# Designing a minibinder for a glutaredoxin domain

How does a small helical protein grip a surface where oily side chains lie beside charges and amides? Covering the oily ones releases water favorably, but any polar group buried along with them needs a new partner. That is the problem posed by this target, a glutaredoxin domain-containing protein from Bacillaceae.

Target sequence: MKMMIIEPPSFRHPPGCQLTAFGTNHKSIHGRFVKMNKVTVYTTTHCPYCMMLKKFLKEQDIPFTEVNLDKNPSMIAKLVNTTGQLGVPQTEVNGRWIIGYDPTRILEALK

Starting binder, 79 residues: SKDRLLLGVLAYLVRAASSRRERRRYARYYRAARRALRRGDERRLRRIARAMKRREPELGRQMAILIDQVFAERRRAAQ

Modelled complex:
């Protein structure tokens, strides 16, 4: 299980927030459809790496669903059957699974 | 190993149990599953999964899948 050391986020300069069109399944940009991503994060209560991951996703404006395993204990068996791993966080992006805190792999899965 | 993963799920359920009765139930399943894994007693493991399924159908289904994986792994190792 890969667990990353928690580091405080570094804020260099506050960026200007831009209004973005929220997506639909058929939103068109330049005559092309925007891909809709499904992101699910599996967490436990009192999980620092899970908090870091959720903060990362929010900063990237990536919508996600959170499944807290302490509130849904039966899901731990499903998670283990799917990934073979007991640890959190685990992230499912459009059917692809990323184990632990791994922003690079999450961004790769969104492409 | 798949043995470790199966026992890990049961150990988590003991920790996450919401009542003393539920904790004792999962602890009994953990101990019985550990013994059954040592002995290769697939029938006993499936009885445990069926008992779990009566209370939590999805959990019992997932436990059965883990049992499949344990014994598939063991068959490959026995070649």

All structures and outcomes here are computed predictions, not measurements.

At the start, binder helix 1 lays L5, V9, Y12 and L13 across a patch that includes target P73, I76 and V80. Helix 4 sets L59, Q62, I65 and L66 along the target helix from S74 to N81. Each mutant is made from, and compared with, the baseline, the best design so far. Residues belong to the binder unless marked as the target's.

## The contact faces of helices 1 and 4

Q: Does Y12F+L59H improve predicted binding, or is it a liability?

A: It's a large liability. Y12 hydrogen-bonds to target D70 and to the backbone of target L69 and D70, while L59 rests on target S74. The mutant cannot be placed reliably. Losing the tyrosine hydroxyl is a plausible cause, though the histidine may contribute.

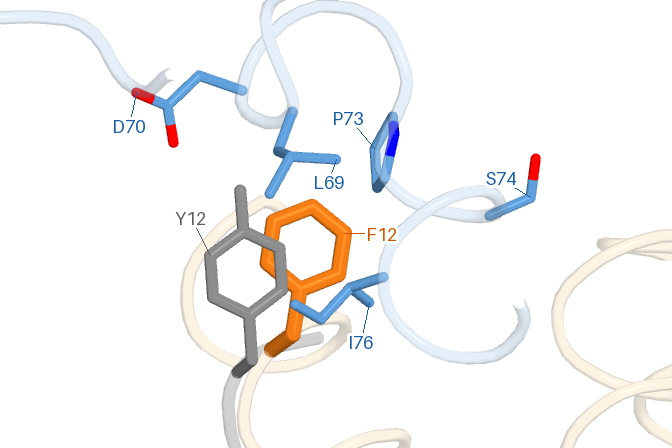
Y12F overlaid on the baseline pose, with the old side chain gray, the new one orange, and target residues including L69, D70 and P73 blue. These views use one predicted model apiece and draw its polar contacts as dashes; the discussion ignores those that don't recur across predictions.

Q: Is E58D+I65M harmful or helpful to the modelled complex?

A: Very harmful. E58 has no lasting target contact, whereas I65 leans on target N81, and the mutant finds no convincing fit. Methionine's flexibility or aspartate's poorer helix formation could be responsible.

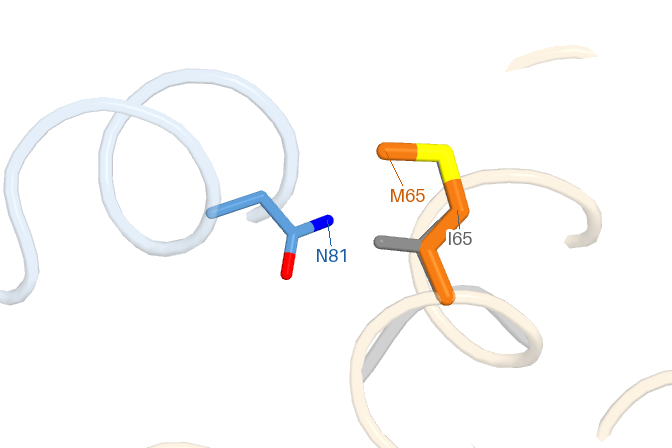
I65M overlaid on the baseline pose beside target N81.

Q: Is Q62Y+I65N predicted to improve on the baseline?

A: No, it is a long step backward. Q62 lies against target A77 and K78 and hydrogen-bonds to target N81, which I65 also touches. The mutant's placement is uncertain. A bulky ring may fit poorly here, and asparagine offers less nonpolar surface than isoleucine.

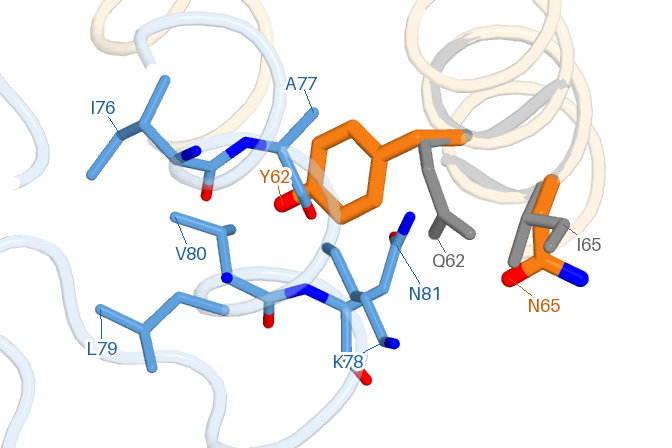
Q62Y+I65N overlaid on the baseline pose along target I76 through N81.

Q: Is R61E+I67V estimated to strengthen, weaken or preserve binding?

A: It strengthens binding greatly, by this estimate, and becomes the baseline. Neither helix 4 position steadily touches the target, before or after. Elsewhere, V9 gains target I76, A16 gains target P73, and L5 leaves target L86. The benefit seems indirect, perhaps through the binder's charge balance or internal packing.

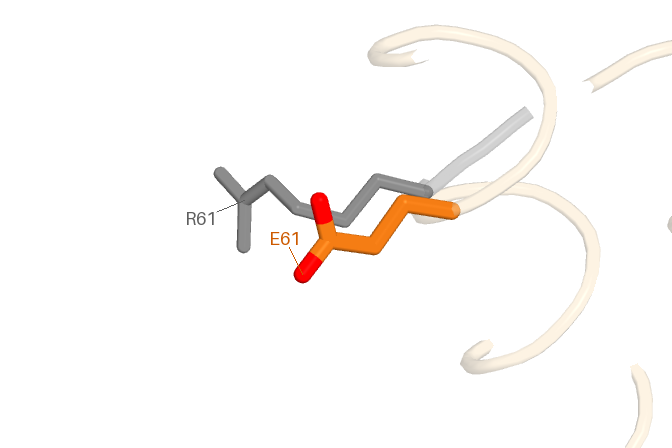
R61E, with no target residue near enough to draw.

Q: Is G8A+Q62N an asset or a liability for predicted binding?

A: A large liability. A8 grazes target L86 as glycine does, and the shorter N62 keeps glutamine's contacts. L66 gains target N81, but L5 loses target G84 and V9 loses target I76. Either mutation might be disturbing how helix 1 sits.

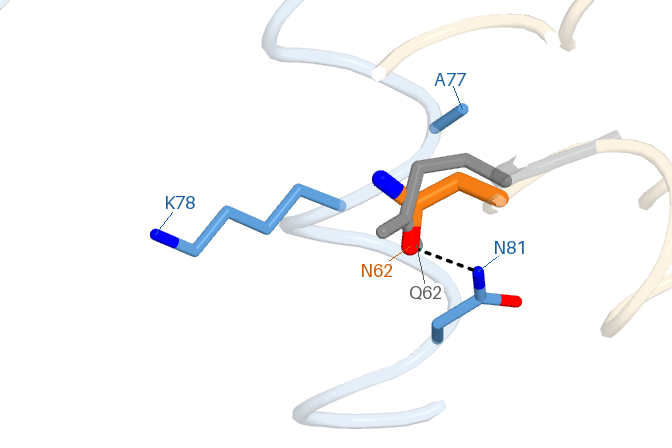
Q62N beside target A77, K78 and N81.

Q: Does A16V+L66T harm or help the modelled complex?

A: It harms it badly. A16 rests on target P73, and L66 brushes target V80 and N81. No dependable arrangement emerges for the mutant. Both new side chains branch next to the backbone, which may strain their helices.

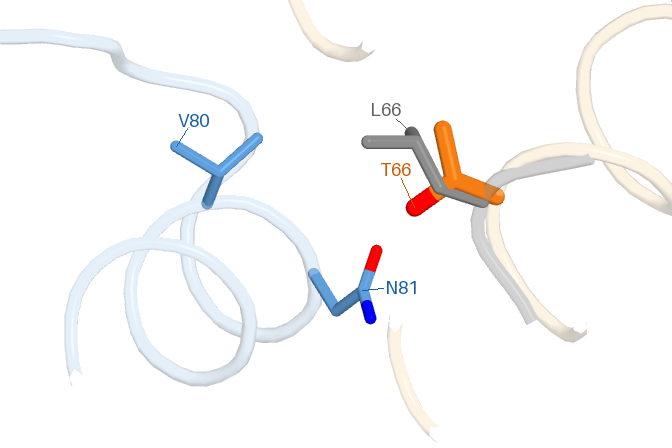
L66T overlaid on the baseline pose near target V80 and N81.

Q: Is Y12E+Q69E expected to outperform the baseline?

A: No, it falls far behind. Y12 spreads over target L69, P73 and I76, while Q69 on helix 4 skims target N81. The mutant's position is unresolved. Glutamate probably cannot replace the ring's packing, and its charge may repel target D70.

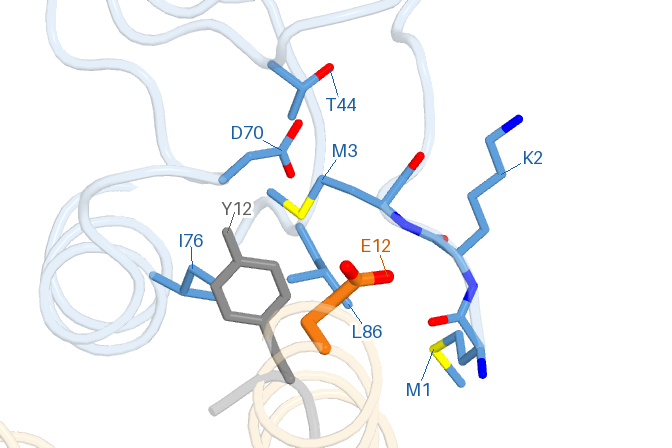
Y12E with target residues including T44, D70, I76 and L86.

Q: By prediction, does L5A+I65V strengthen, weaken or preserve binding?

A: It weakens predicted binding sharply. L5 covers target V80 and G84, but alanine scarcely reaches the valine. V65 retains contact with target N81, and L66 gains it, so lost hydrophobic coverage at position 5 is the likelier explanation.

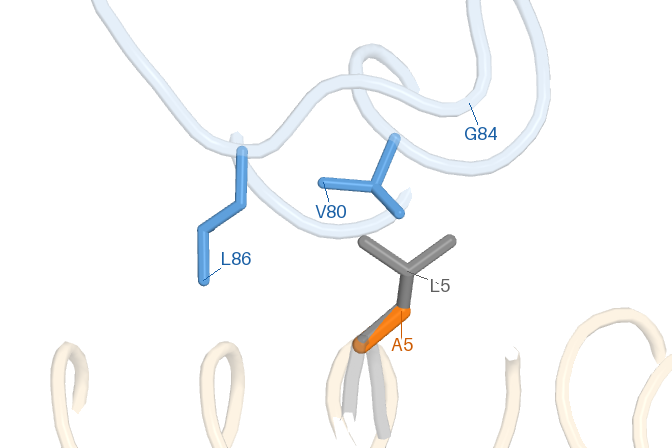
L5A beside target V80, G84 and L86.

Q: Does Q62D+I65R improve computed binding, or is it a liability?

A: It improves computed binding and becomes the baseline. D62 stays against target A77 and K78 and keeps its backbone hydrogen bond to target N81, but loses the side-chain one. R65 only grazes that asparagine, which instead gains packing from L66 and a hydrogen bond from Q69. This exchange of partners may help, as may an acid near target K78.

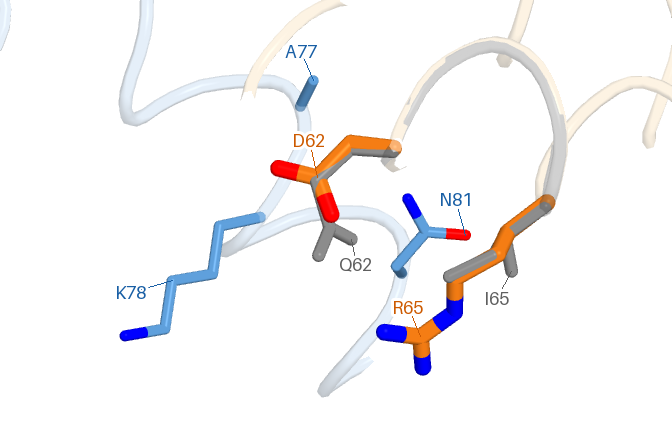
Q62D+I65R near target A77, K78 and N81, with the old binder overlaid on the new pose.

## The hydrophobic patch and its flanking loops

Q: Is Y12F+A16E harmful or helpful to the predicted complex?

A: Very harmful. F12 keeps the ring's contacts with target I6, L69, P73 and I76 but loses the hydroxyl's hydrogen bonds. E16 still touches target P73 but presses a negative charge against target D70. Both effects could hurt, and a new salt bridge from R15 to that aspartate does not compensate.

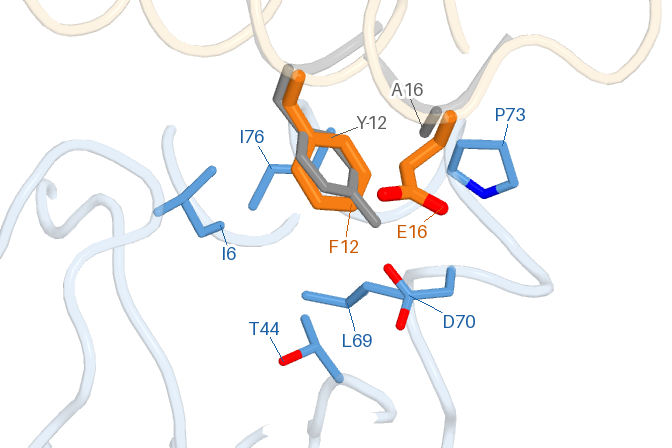
Y12F+A16E among target I6, L69, D70, P73 and I76.

Q: Is R15G+E56I a predicted improvement on the baseline?

A: No, a major setback. R15's light touch on target I6, E7 and P8 disappears, and loop residue 56 trades a hydrogen bond to target S74 for a faint contact. Glycine may also loosen helix 1.

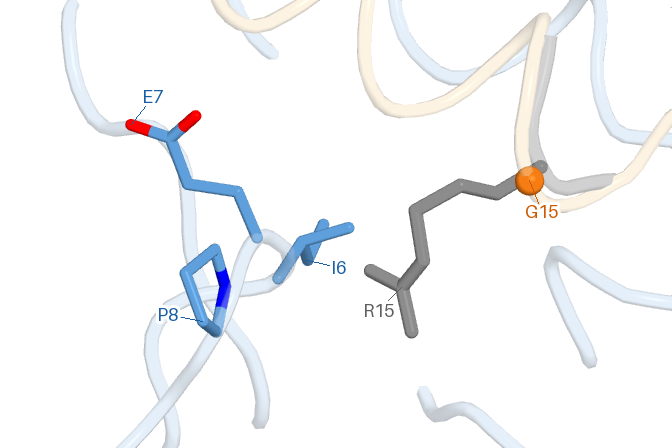
R15G near target I6, E7 and P8.

Q: Is V9F+Y12I expected to strengthen, weaken or preserve binding?

A: It weakens binding greatly, by this estimate. V9 nestles against target I76, A77 and V80, next to the patch under Y12. The mutant has no trustworthy placement. Phenylalanine may overfill valine's space, while isoleucine lacks both ring and hydroxyl.

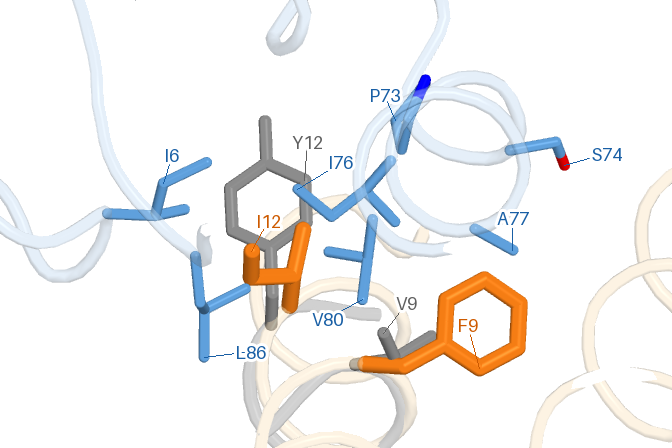
V9F+Y12I overlaid on the baseline pose near target P73, I76, A77 and V80.

Q: Is D62W+L66H a gain or a liability for predicted binding?

A: A severe liability. D62 lies on target A77 and K78, and L66 on target N81, but the mutant's contacts cannot be read with confidence. Tryptophan may be too bulky, like tyrosine at this position, although the histidine could also be to blame.

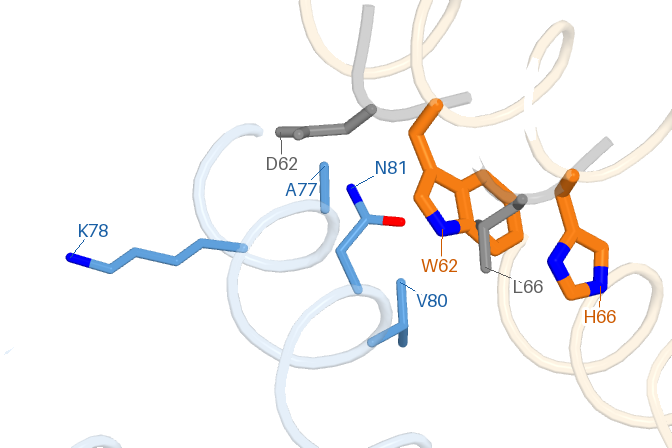
D62W+L66H beside target A77, K78, V80 and N81.

Q: Is G8S+R15A harmful or helpful to the modelled complex?

A: Very harmful. Serine, like glycine, merely brushes target L86, and alanine drops R15's faint contact with target I6, E7 and P8. Y12 also loses its bond to the backbone of target D70. Since alanine favors helices, arginine may offer more than helix stability, or serine may displace Y12.

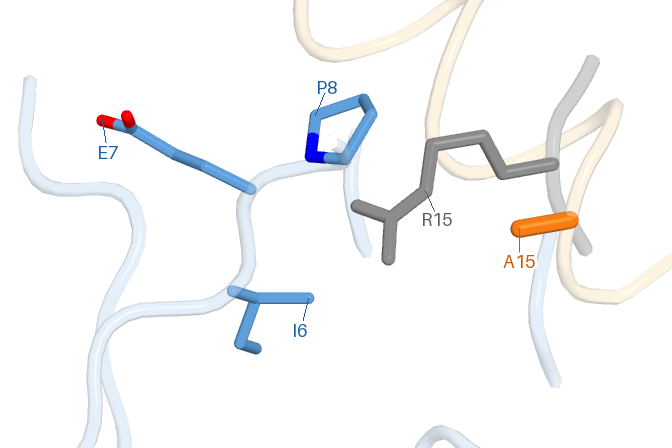
R15A near target I6, E7 and P8.

## Helix 4 along target K78 and N81

Q: Is R21E+Q69K predicted to improve on the baseline?

A: Yes, it is an improvement and becomes the baseline. K69 keeps glutamine's hydrogen bond to target N81 and also reaches that residue's backbone, plausibly thanks to its length. D62 gains a salt bridge with target K78, although R65 now sits near that like charge. Position 21 on helix 2 has no steady target contact either way, but an indirect contribution remains possible.

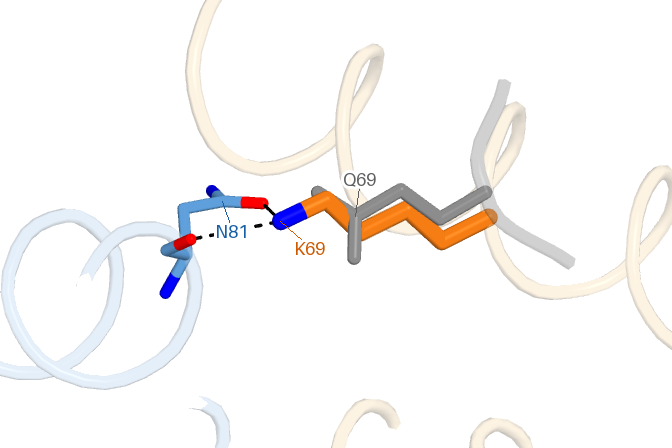
Q69K beside target N81.

Q: Does E56P+D62L strengthen, weaken or preserve computed binding?

A: It weakens binding, by this estimate. Proline touches target S74 without glutamate's hydrogen bond. Leucine meets target A77 and V80 but gives up the salt bridge to target K78 and the backbone bond to target N81. The binder shifts: R65 bonds to target N81, while L5 and V9 lose packing. The lost polar contacts may help hold the binder in register.

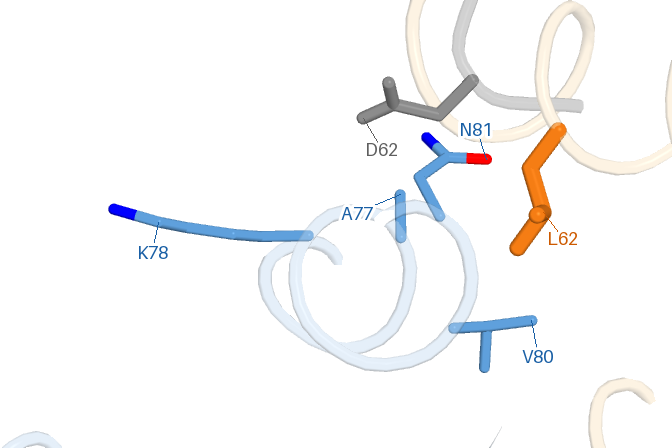
D62L beside target A77, K78, V80 and N81.

## Helix 1 across target I76 and V80

Q: Does L5Y+R15G improve predicted binding, or is it a liability?

A: It's a large liability. L5 fits against target V80 and G84, and R15 skims target P8. The mutant settles into no reliable orientation. Tyrosine may crowd leucine's spot, but R15G also appears in an earlier losing mutant and could account for the drop.

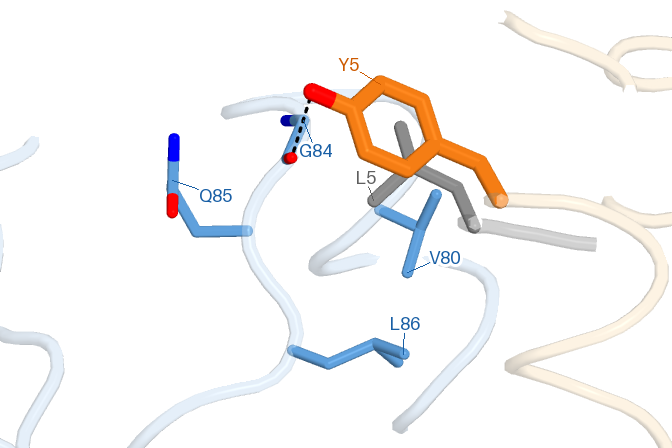
L5Y near target V80, G84, Q85 and L86.

Q: Does Y12L+L13R harm or help the modelled complex?

A: It harms it greatly. L12 keeps target I6 and I76 but loses tyrosine's hydrogen bonds and its packing against target L69 and P73. R13 keeps target P73 but leaves target I76. New contacts, including a salt bridge from R15 to target D70, apparently cannot replace these.

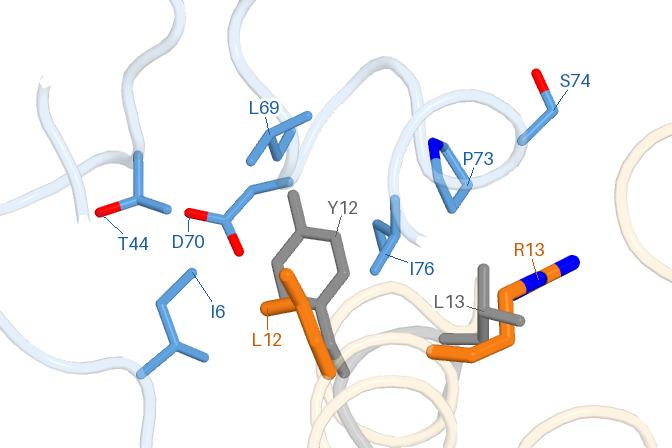
Y12L+L13R among target I6, L69, D70, P73 and I76.

Q: Is G8Y+K69R expected to outperform the baseline?

A: No, it is a long step backward. Where glycine hardly meets the target, Y8 presses on target I6, I76 and L86. R69 keeps lysine's hydrogen bonds to target N81 and adds packing. Yet Y12 loses its bond to the backbone of target D70, and L13 leaves target I76, suggesting that the new ring displaces more useful contacts.

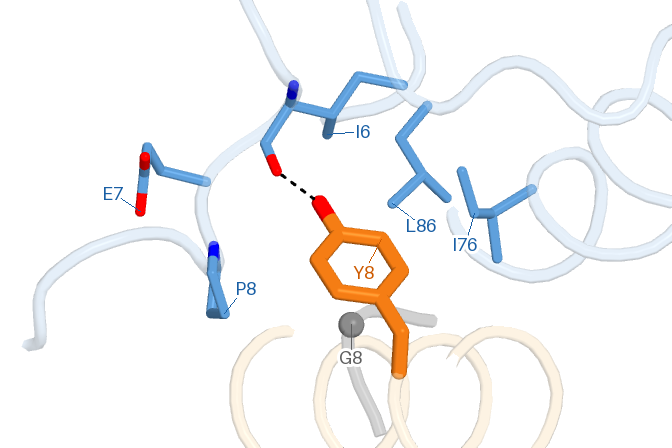
G8Y among target I6, E7, P8, I76 and L86.

## The whole interface

The best design carries R21E+R61E+Q62D+I65R+I67V+Q69K. It is predicted to bind far better than the start, with a confidently modelled interface.

Final sequence: SKDRLLLGVLAYLVRAASSREERRRYARYYRAARRALRRGDERRLRRIARAMKRREPELGEDMARLVDKVFAERRRAAQ

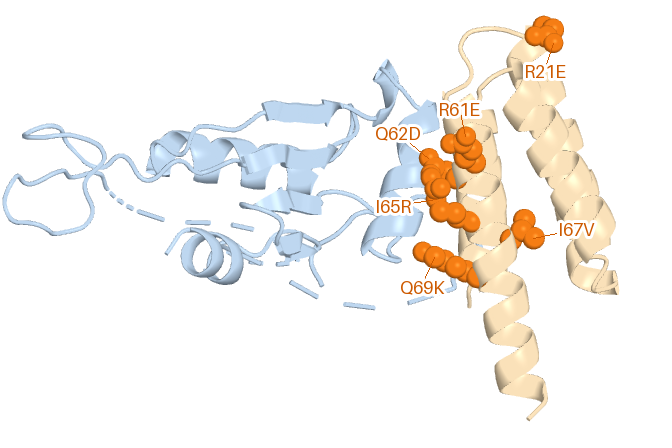
The final complex, with the target pale blue, the binder pale orange, and side chains that differ from the start as orange spheres.

Because mutations come in pairs, preferences at single positions are inferences. On helix 1, the predictions favor keeping Y12, whose ring covers target I6, L69, P73 and I76 while its hydroxyl bonds to target L69 and D70. They favor moderate aliphatic side chains at L5, V9 and L13, very small residues at G8 and A16, and retaining R15 at the edge. R4 adds a salt bridge to target E7.

On the other side, they favor polar partners: E56 for target S74, aspartate at 62 for target K78, and lysine at 69 for target N81, supported by packing from L59 and L66. The pair R61E+I67V is worth keeping despite making no steady contact. The predictions argue against removing Y12's hydroxyl, placing an acid beside target D70, shrinking L5, or putting aromatic bulk at positions 5, 8, 9 or 62.